# Shaping a minibinder against pyridoxamine 5'-phosphate oxidase

A tyrosine stands out from a helix of the target, pyridoxamine 5'-phosphate oxidase, amid a patch of hydrophobic side chains. The starting design, a 71-residue minibinder, gathered two of its helices around this ring and laid a loop against the nearby target backbone. All structures and effects described here were computed, and none was measured.

Target sequence: MNVTEKISKFLTDAGAFFVATVDGDQPKCRPFGLHKVIDDKIYFGVGDFKDAYKQMCNNPKVEIVALKNTDWLRLYGKVVFEKDDAIANQILEEFPYLKDIYNEKTGYKMAVFHLEEATAEFRSIMKVEESYQF

Starting binder sequence: QDDFTREDAQKIASSMSDEELLKTALLILNDLKENGGKGISLGAQFASKSEEEVRKNPRKFVEDFFYMLFQ

This is the structural model for those sequences.
């Protein structure tokens, strides 16, 4: 199982993951519900109406934490938003109920991003068990 | 600096007909059961519901799901 699949499986098994952003000098953190692996790359979605989106635009450094019993994942890097709609459209076709939120009526758009200069640390209570750069 | 509230989820669902709500609720439920929540990390509590439960109140199911998904 490659690194991207390991991350995706961990996020799925954890049931929730939390994304920390920088709001000036104040950390902010909230749960996210969406990730998807496409062509061996992991993507995340954030509504363009959310504070998290605006914070990512101002400072792309983020950290993602997920907890699975006593094991946990620390995933951090720089947010890079997709410039065209290809990945977003693919995600919307796979999860068509997202179109009830992201449409012309609401005016909301799903901003899709991946991480660059990224590190994934698979951790136990006591130590880093595996670490990957990507 | 807007958070997505339960009122926001209700507003989106209120624009949907009863038929649209039922179709959407069953689509969400089926996707979560078949895919085990892959890609939708916070979906496990919704996957545990029966189709019968969802059919009784599809509006509530959809509102709760949208509220949870966009936290």
């Amino acid at each position: 199982m490659n690194v991207t699949e390991k991350i995706s499986k961990f996020l799925t098994d954890a049931g929730a993951f939390f994304v920390a952003t920088v709001d000036g000098d104040q950390p902010k953190c909230r749960p996210f519900g969406l990730h998807k692996v496409i062509d061996d790359k992991i993507y995340f979605g954030v509504g363009d109406f959310k504070d998290a989106y605006k914070q990512m635009c101002n400072n792309p450094k983020v950290e993602i934490v997920a907890l699975k019993n006593t094991d946990w994942l620390r995933l951090y890097g720089k947010v890079v938003f997709e410039k065209d709609d290809a990945i977003a459209n693919q995600i919307l076709e796979e999860f068509p109920y997202l179109k009830d939120i992201y449409n012309e009526k609401t005016g909301y758009k799903m901003a899709v991003f991946h991480l660059e200069e990224a590190t994934a640390e698979f951790r136990s209570i006591m130590k880093v068990e595996e670490s990957y750069q990507f | 600096q807007d958070d997505f509230t339960r009122e926001d989820a209700q507003k989106i669902a209120s624009s949907m007909s009863d038929e649209e709500l039922l179709k959407t609720a069953l689509l969400i439920l089926n996707d979560l059961k078949e895919n085990g929540g892959k890609g939708i990390s916070l979906g496990a509590q919704f996957a545990s519901k029966s189709e019968e439960e969802v059919r009784k109140n599809p509006r509530k199911f959809v509102e709760d799901f949208f509220y949870m998904l966009f936290q």

Each step made substitutions in the binder and was compared with the best design so far.

## 1. Positions 31 and 70

Changing aspartate 31 to histidine and phenylalanine 70 to glutamate was predicted to strengthen binding greatly. Asp31, in the second helix, had packed against and hydrogen-bonded to target Tyr97. Histidine did the same, while also packing on target Phe95 and bonding to the backbone of Glu94. In the last helix, Glu70 retained the phenylalanine's contacts with target Lys50, Ile101 and Tyr102, and added a hydrogen bond to Tyr102.

Both side chains seemed to suit an aromatic surface with polar edges, though their shares of the gain could not be separated. Both were carried forward.

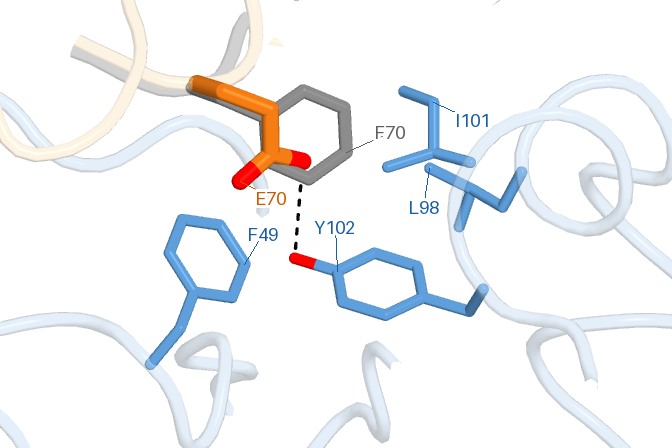
Phenylalanine 70 to glutamate, with the old side chain in gray, the new one in orange, and target Phe49, Leu98, Ile101 and Tyr102 in blue. Only one of the repeated predictions is pictured each time, with dashes for its possible hydrogen bonds; the description keeps to bonds found in a majority of the models.

## 2. Positions 12, 65 and 69

Isoleucine 12 to valine, phenylalanine 65 to proline and leucine 69 to glutamate sharply weakened predicted binding. The variant could not be placed reliably on the target. Ile12 had rested on target Asp100, Ile101 and Thr106, Phe65 on Tyr97, and Leu69 on Gly33 and Leu98. Proline may have disrupted the last helix, or glutamate may have brought charge into a hydrophobic spot. The set was discarded.

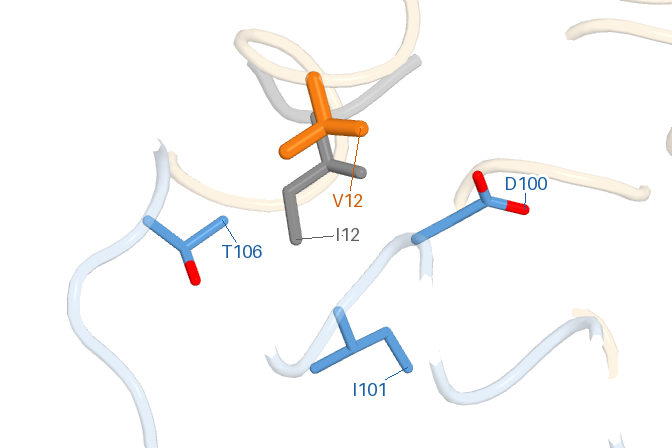
Isoleucine 12 to valine, laid onto the earlier pose beside target Asp100, Ile101 and Thr106.

## 3. Positions 15 and 42

With serine 15 changed to glycine and leucine 42 to arginine, binding was predicted to strengthen. Binder position 15, in the first helix, had no lasting target contact either way. In the loop, Arg42 kept the backbone hydrogen bond to the target's Gly15 but lost leucine's packing on Ala16.

The new contacts lay elsewhere: binder Lys38 formed a salt bridge with target Glu5, binder Gly39 bonded to Thr12, and binder Gln71 packed on Pro31. The benefit may therefore have been indirect. Both substitutions were kept.

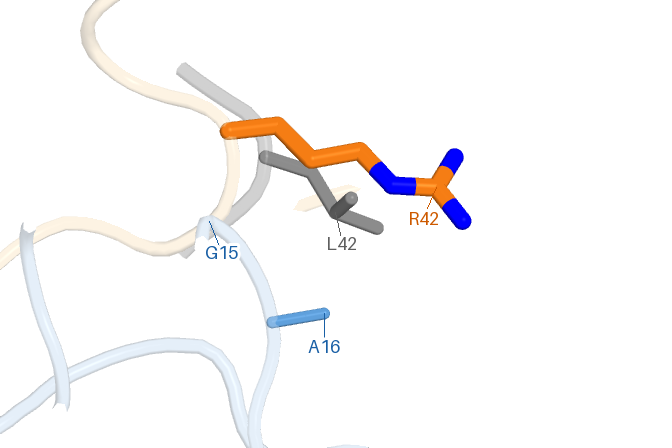
Leucine 42 to arginine beside target Gly15 and Ala16.

## 4. Position 1

Glutamine 1 to asparagine left predicted binding about the same. This terminal residue had only grazed target Phe49 and Asp51, and the shorter amide just brushed Asp51. There was apparently little to lose, and glutamine stayed.

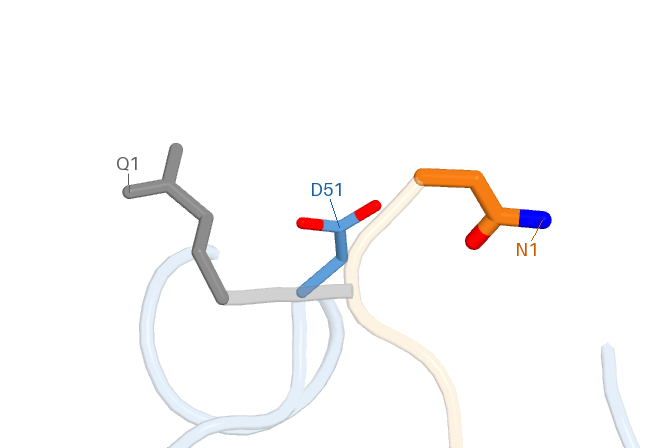
Glutamine 1 to asparagine near target Asp51, with the old binder laid onto the new pose.

## 5. Position 38

Replacing lysine 38 with histidine made little difference to predicted binding. This loop residue gave up its salt bridge with target Glu5 for hydrogen bonds and packing with Ser8 and Thr12. Either the exchange was even or neither arrangement contributed much. Histidine was not adopted.

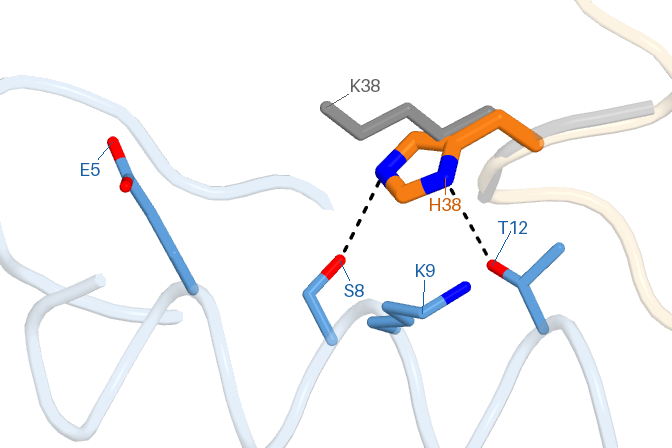
Lysine 38 to histidine near target Glu5, Ser8, Lys9 and Thr12.

## 6. Positions 65 and 66

Phenylalanine 65 to leucine, together with phenylalanine 66 to lysine, was predicted to weaken binding severely. No dependable bound arrangement emerged. The two rings had covered target Tyr97, Asp100 and Ile101, and a smaller hydrocarbon and a flexible, charged chain probably could not replace that broad surface. Both phenylalanines remained.

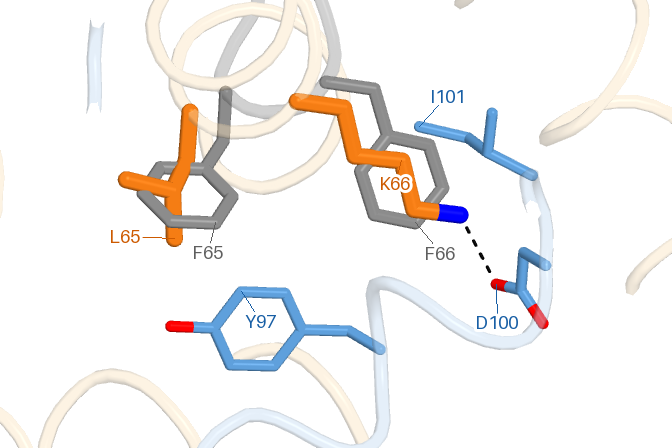
Phenylalanine 65 to leucine and phenylalanine 66 to lysine, with target Tyr97, Asp100 and Ile101.

## 7. Positions 28, 41 and 70

Changing isoleucine 28 to phenylalanine, serine 41 to glutamine and glutamate 70 to valine weakened predicted binding markedly. Position 28 still packed on target Tyr97. Ser41, however, had hydrogen-bonded to the backbone of target Phe32 and Gly33, whereas glutamine merely packed on Pro31, perhaps too long to fit there.

Val70 lost the hydrogen bond to target Tyr102, and binder His31 lost its bond to Tyr97 and its packing on Phe95. Any of these losses could have contributed, and all three substitutions were dropped.

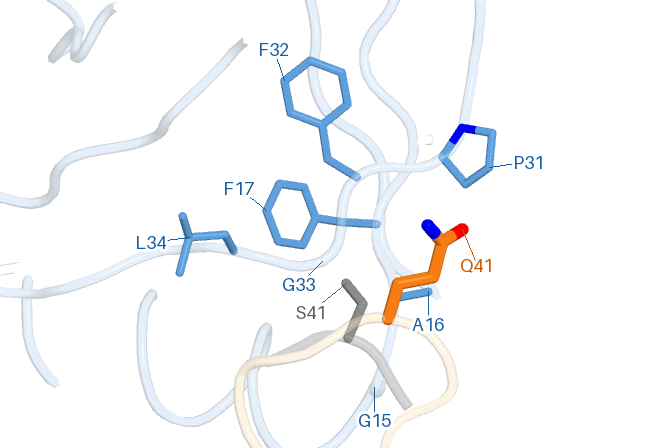
Serine 41 to glutamine near target Gly15, Pro31, Phe32 and Gly33.

## 8. Position 2

Aspartate 2 to methionine was predicted to weaken binding greatly. Aspartate, in the N-terminal loop, had scarcely reached target Phe49, while methionine packed on both Phe49 and Asp51. Binder Lys38 lost its bridge to target Glu5, but step 5 had shed that without penalty. The contacts did not explain the decline, and aspartate stayed.

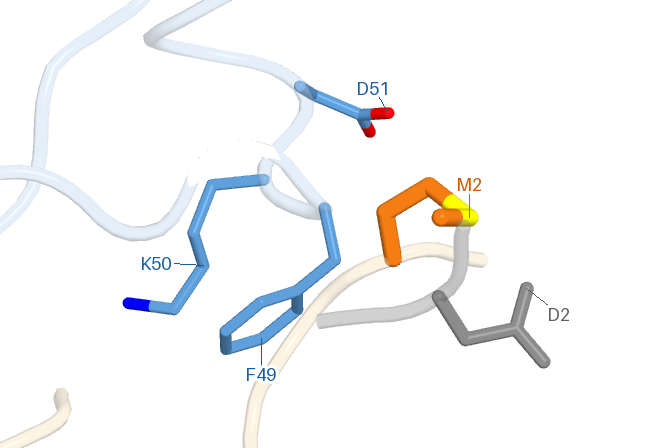
Aspartate 2 to methionine beside target Phe49, Lys50 and Asp51.

## 9. Positions 1 and 38

Glutamine 1 to methionine and lysine 38 to glutamate had no appreciable effect on predicted binding. Met1 only skimmed target Asp51. Reversing the charge at 38 removed the bridge to target Glu5 and left glancing contact with Thr12 and Phe95, again suggesting that the bridge was dispensable. The pair was set aside.

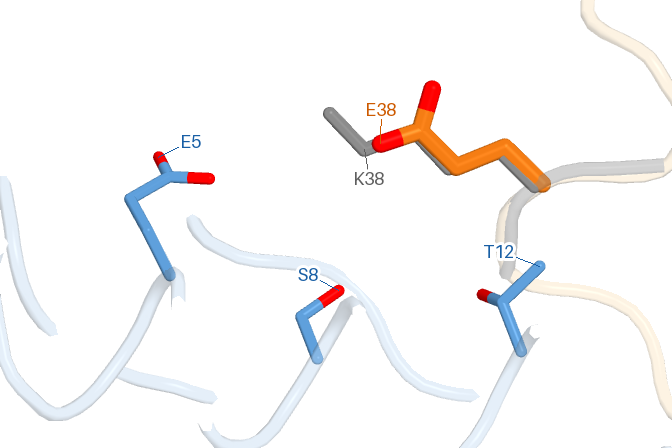
Lysine 38 to glutamate near target Glu5, Ser8 and Thr12.

## 10. Positions 1, 38 and 69

Glutamine 1 to phenylalanine, lysine 38 to proline and leucine 69 to threonine led to far weaker predicted binding. Phe1 hardly met the target, and Pro38 had no lasting contact. Its neighbour Gly39 lost hydrogen bonds to target Thr12 and His35, possibly because proline constrained the loop.

Small, polar Thr69 only grazed target Leu98, where leucine had packed on both Leu98 and Gly33. Binder His31 also lost its bond to target Tyr97. None of the substitutions was retained.

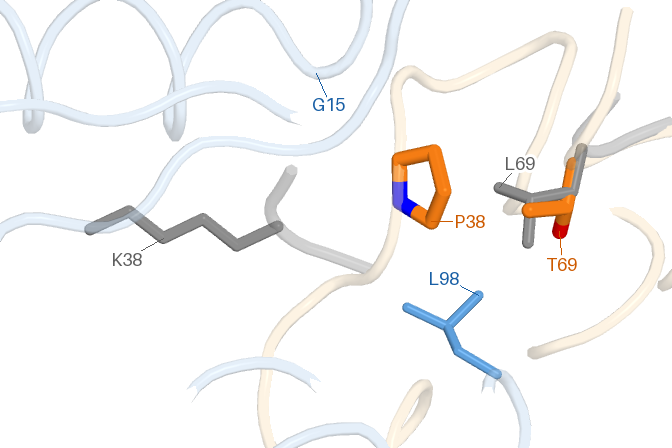
Lysine 38 to proline and leucine 69 to threonine, with target Gly15 and Leu98 and the old binder laid onto the new pose.

## 11. Position 44

Alanine 44 to lysine was predicted to strengthen binding. Alanine, in the third helix, had made no regular contact with the target, whereas the long, positive lysine formed a salt bridge with target Asp13. As a lone substitution with no other contact changes, it pointed to that charge pair as the likely cause. Lys44 joined the best design so far.

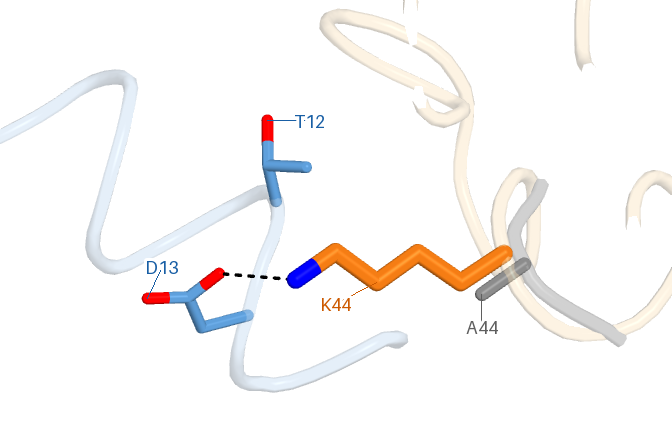
Alanine 44 to lysine beside target Thr12 and Asp13.

## 12. Positions 38, 60 and 69

Predicted binding strengthened when lysine 38 went to glutamate, lysine 60 to glutamate and leucine 69 to tyrosine. Glu38 again gave up the bridge to target Glu5, and position 60 stayed clear of the target. Tyr69 kept leucine's packing on target Gly33 and Leu98 and extended it to Leu34, Ile101 and Tyr102, although binder Ile12 and Glu70 no longer packed on Ile101.

A larger ring filling this hydrophobic recess was the most plausible explanation, but tyrosine was never tried alone. All three substitutions went forward.

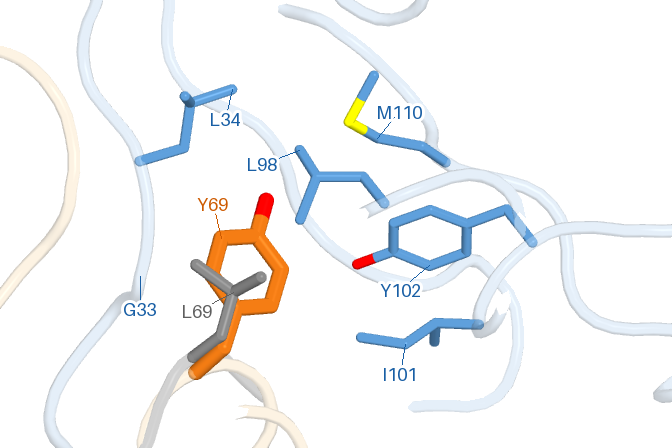
Leucine 69 to tyrosine among target Gly33, Leu34, Leu98, Ile101, Tyr102 and Met110.

## 13. Positions 2 and 66

Aspartate 2 to asparagine with phenylalanine 66 to arginine was predicted to weaken binding. Asn2 removed a negative charge near target Asp51 but also lost the packing there. Arg66 still lay on target Asp100 and Ile101 and added a salt bridge to Asp100. These apparent electrostatic gains may not have repaid the loss of the ring or of Asp2, and the pair was rejected.

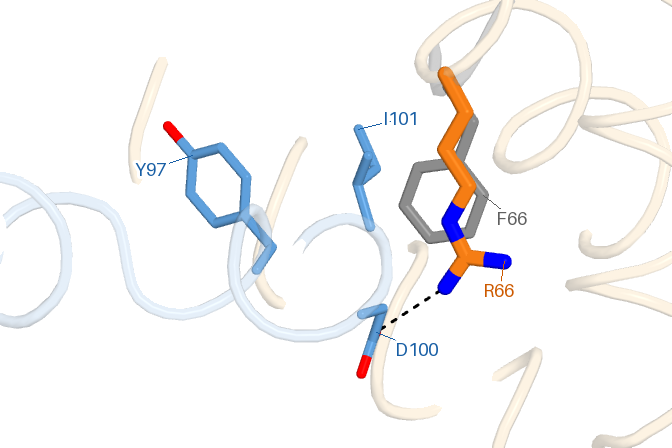
Phenylalanine 66 to arginine beside target Tyr97, Asp100 and Ile101.

## 14. Position 42

Arginine 42 to asparagine left predicted binding essentially unchanged. The hydrogen bond to the target's Gly15 persisted, while binder Ser41 lost its own bond there and binder Gly39 regained one to target Thr12. Position 42 seemed to work mainly through its backbone, which would leave some freedom in the side chain. Arginine stayed.

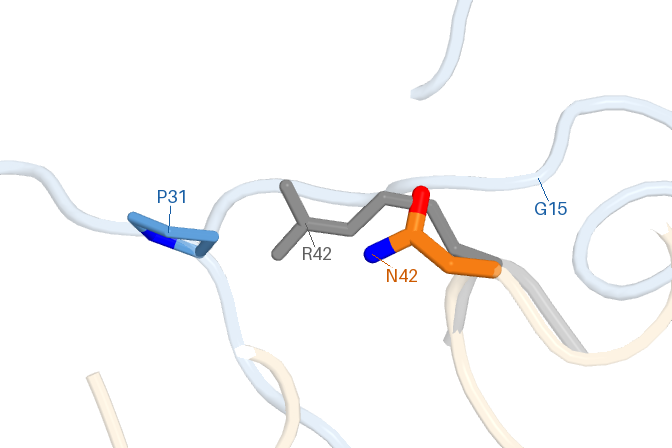
Arginine 42 to asparagine near target Gly15 and Pro31.

## 15. Positions 40 and 41

Changing isoleucine 40 to tyrosine and serine 41 to leucine brought a steep fall in predicted binding strength. Tyr40 traded packing on target Phe95 for a hydrogen bond to Tyr97. Leu41, like glutamine earlier, packed on target Pro31 and lost serine's bonds to the target backbone.

Binder Gly39 and Arg42 lost their backbone bonds too, suggesting that the added bulk had pushed the whole loop out of place. Neither substitution was kept.

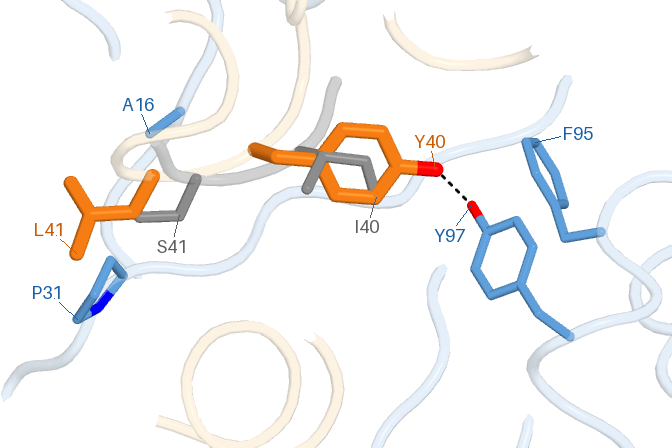
Serine 41 to leucine and isoleucine 40 to tyrosine near target Ala16, Pro31, Phe95 and Tyr97, with the old binder laid onto the new pose.

## 16. Position 24

Threonine 24 to lysine scarcely altered predicted binding. Threonine, in the second helix, had brushed target Tyr97 and Asp100. Lysine packed on Asp100 and formed a salt bridge with it, while binder Phe65 lost contact with target Leu98. That loss, or the cost of stripping water from the charges, may have cancelled the benefit. Threonine remained.

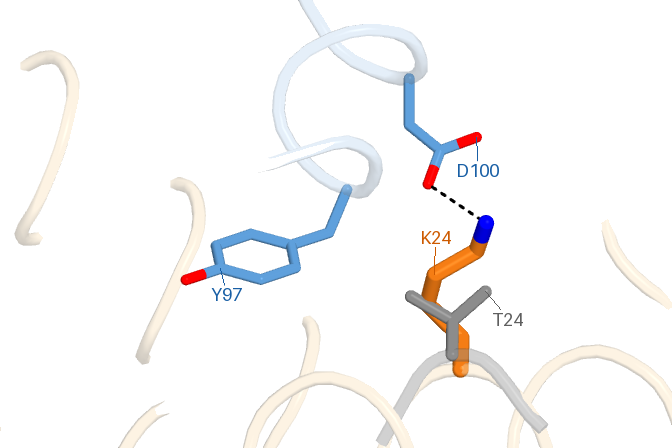
Threonine 24 to lysine beside target Tyr97 and Asp100.

## 17. Positions 1 and 28

After glutamine 1 was changed to arginine and isoleucine 28 to valine, predicted binding held about level. Arg1 went beyond glutamine's faint contact, hydrogen-bonding to target Phe49, Asp51 and Tyr108, and the smaller Val28 still packed on target Tyr97. Bonds made by a mobile chain end may have been worth little, or valine may have offset them. The pair was not taken forward.

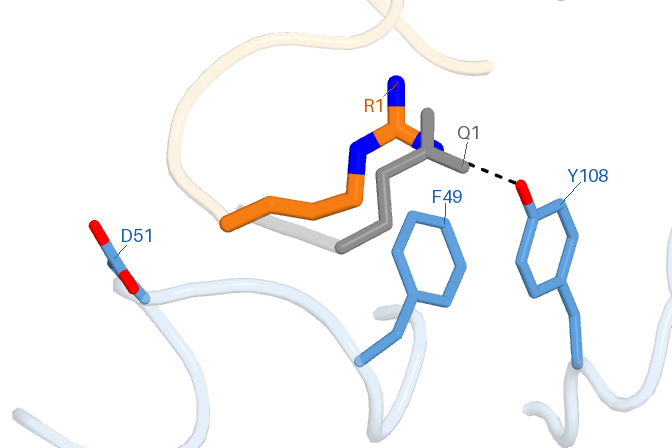
Glutamine 1 to arginine beside target Phe49, Asp51 and Tyr108.

## 18. Positions 1, 2 and 65

Glutamine 1 to isoleucine, aspartate 2 to histidine and phenylalanine 65 to valine were together predicted to weaken binding. Ile1 gained packing on target Phe49, Asp51 and Lys54, and His2 moved from Asp51 to pack and bond with Phe49 and Tyr108.

Val65, however, lost the ring's contacts with target Tyr97 and Leu98, and binder Ser41 lost its bonds to target Gly15 and Phe32. Central losses plausibly outweighed peripheral gains, though removing Asp2 may also have mattered. The set was discarded.

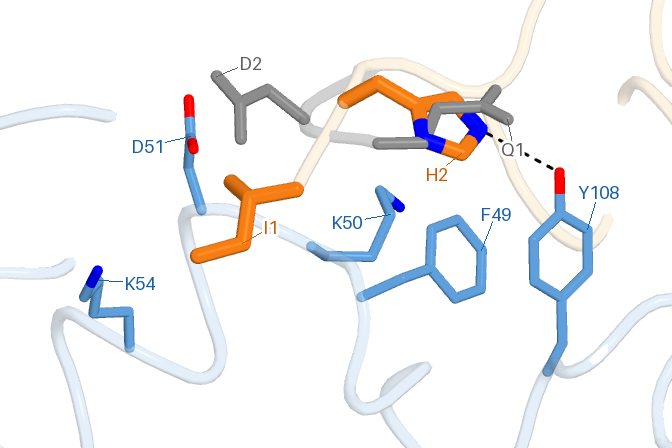
Aspartate 2 to histidine and glutamine 1 to isoleucine near target Phe49, Lys50, Asp51, Lys54 and Tyr108.

## 19. Position 1

Glutamine 1 to tryptophan was predicted neither to strengthen nor to weaken binding noticeably. Even this large ring only grazed target Phe49 and Asp51, making as little contact as glutamine had. It was not adopted.

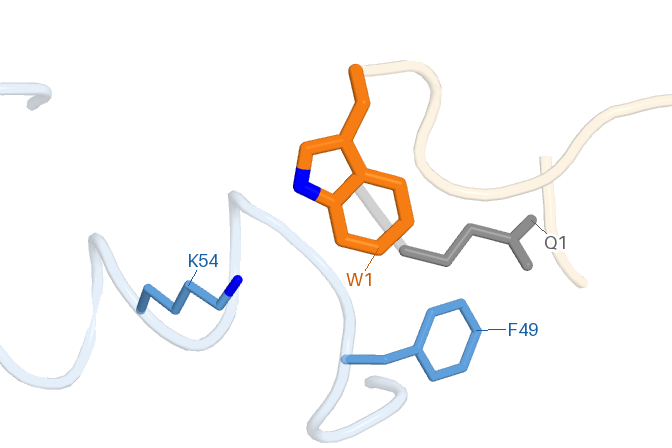
Glutamine 1 to tryptophan near target Phe49 and Lys54, with the old binder laid onto the new pose.

## What this target wants from a binder

The best design overall came from step 12 and carried Gly15, His31, Glu38, Arg42, Lys44, Glu60, Tyr69 and Glu70. It was predicted to bind far more strongly than the starting design, with a confidently modelled interface.

Final binder sequence: QDDFTREDAQKIASGMSDEELLKTALLILNHLKENGGEGISRGKQFASKSEEEVRKNPREFVEDFFYMYEQ

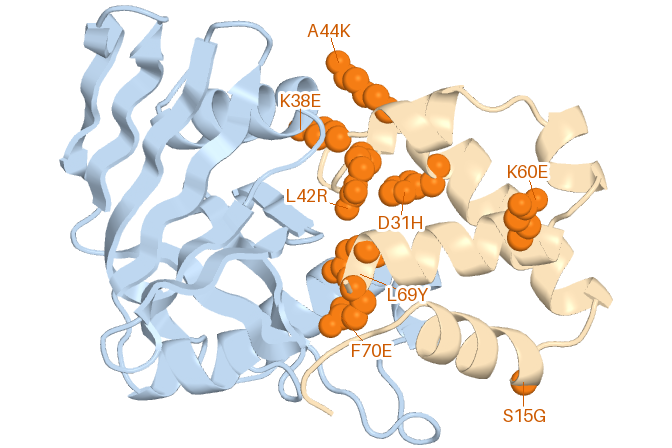
The final complex, with the target in pale blue, the binder in pale orange and the side chains that differ from the start as orange spheres.

The predictions favored large aromatic side chains at binder positions 65, 66 and 69, covering target Tyr97, Leu98, Ile101 and Tyr102, with aliphatic residues at 27 and 28 flanking Tyr97. At the edges, they favored side chains that both packed and hydrogen-bonded: binder His31 against target Glu94, Phe95 and Tyr97, and binder Glu70 against Tyr102. Most of these preferences were inferred from grouped substitutions.

They also favored a binder loop from 39 to 42 that bonded to the backbone of target Gly15, Gly33 and His35, with Ile40 packed on Phe95 and a small serine at 41. Lysine at binder position 44, facing target Asp13, gave the only gain isolated to one substitution. Binder positions 1, 24, 38 and 42 tolerated some variety.

Predicted binding weakened in every variant that put a smaller or charged residue at 65, 66 or 69, enlarged Ser41, or replaced Asp2, so these are the changes to avoid. Extra contacts at the N-terminus and salt bridges to target Asp100 brought no net predicted gain.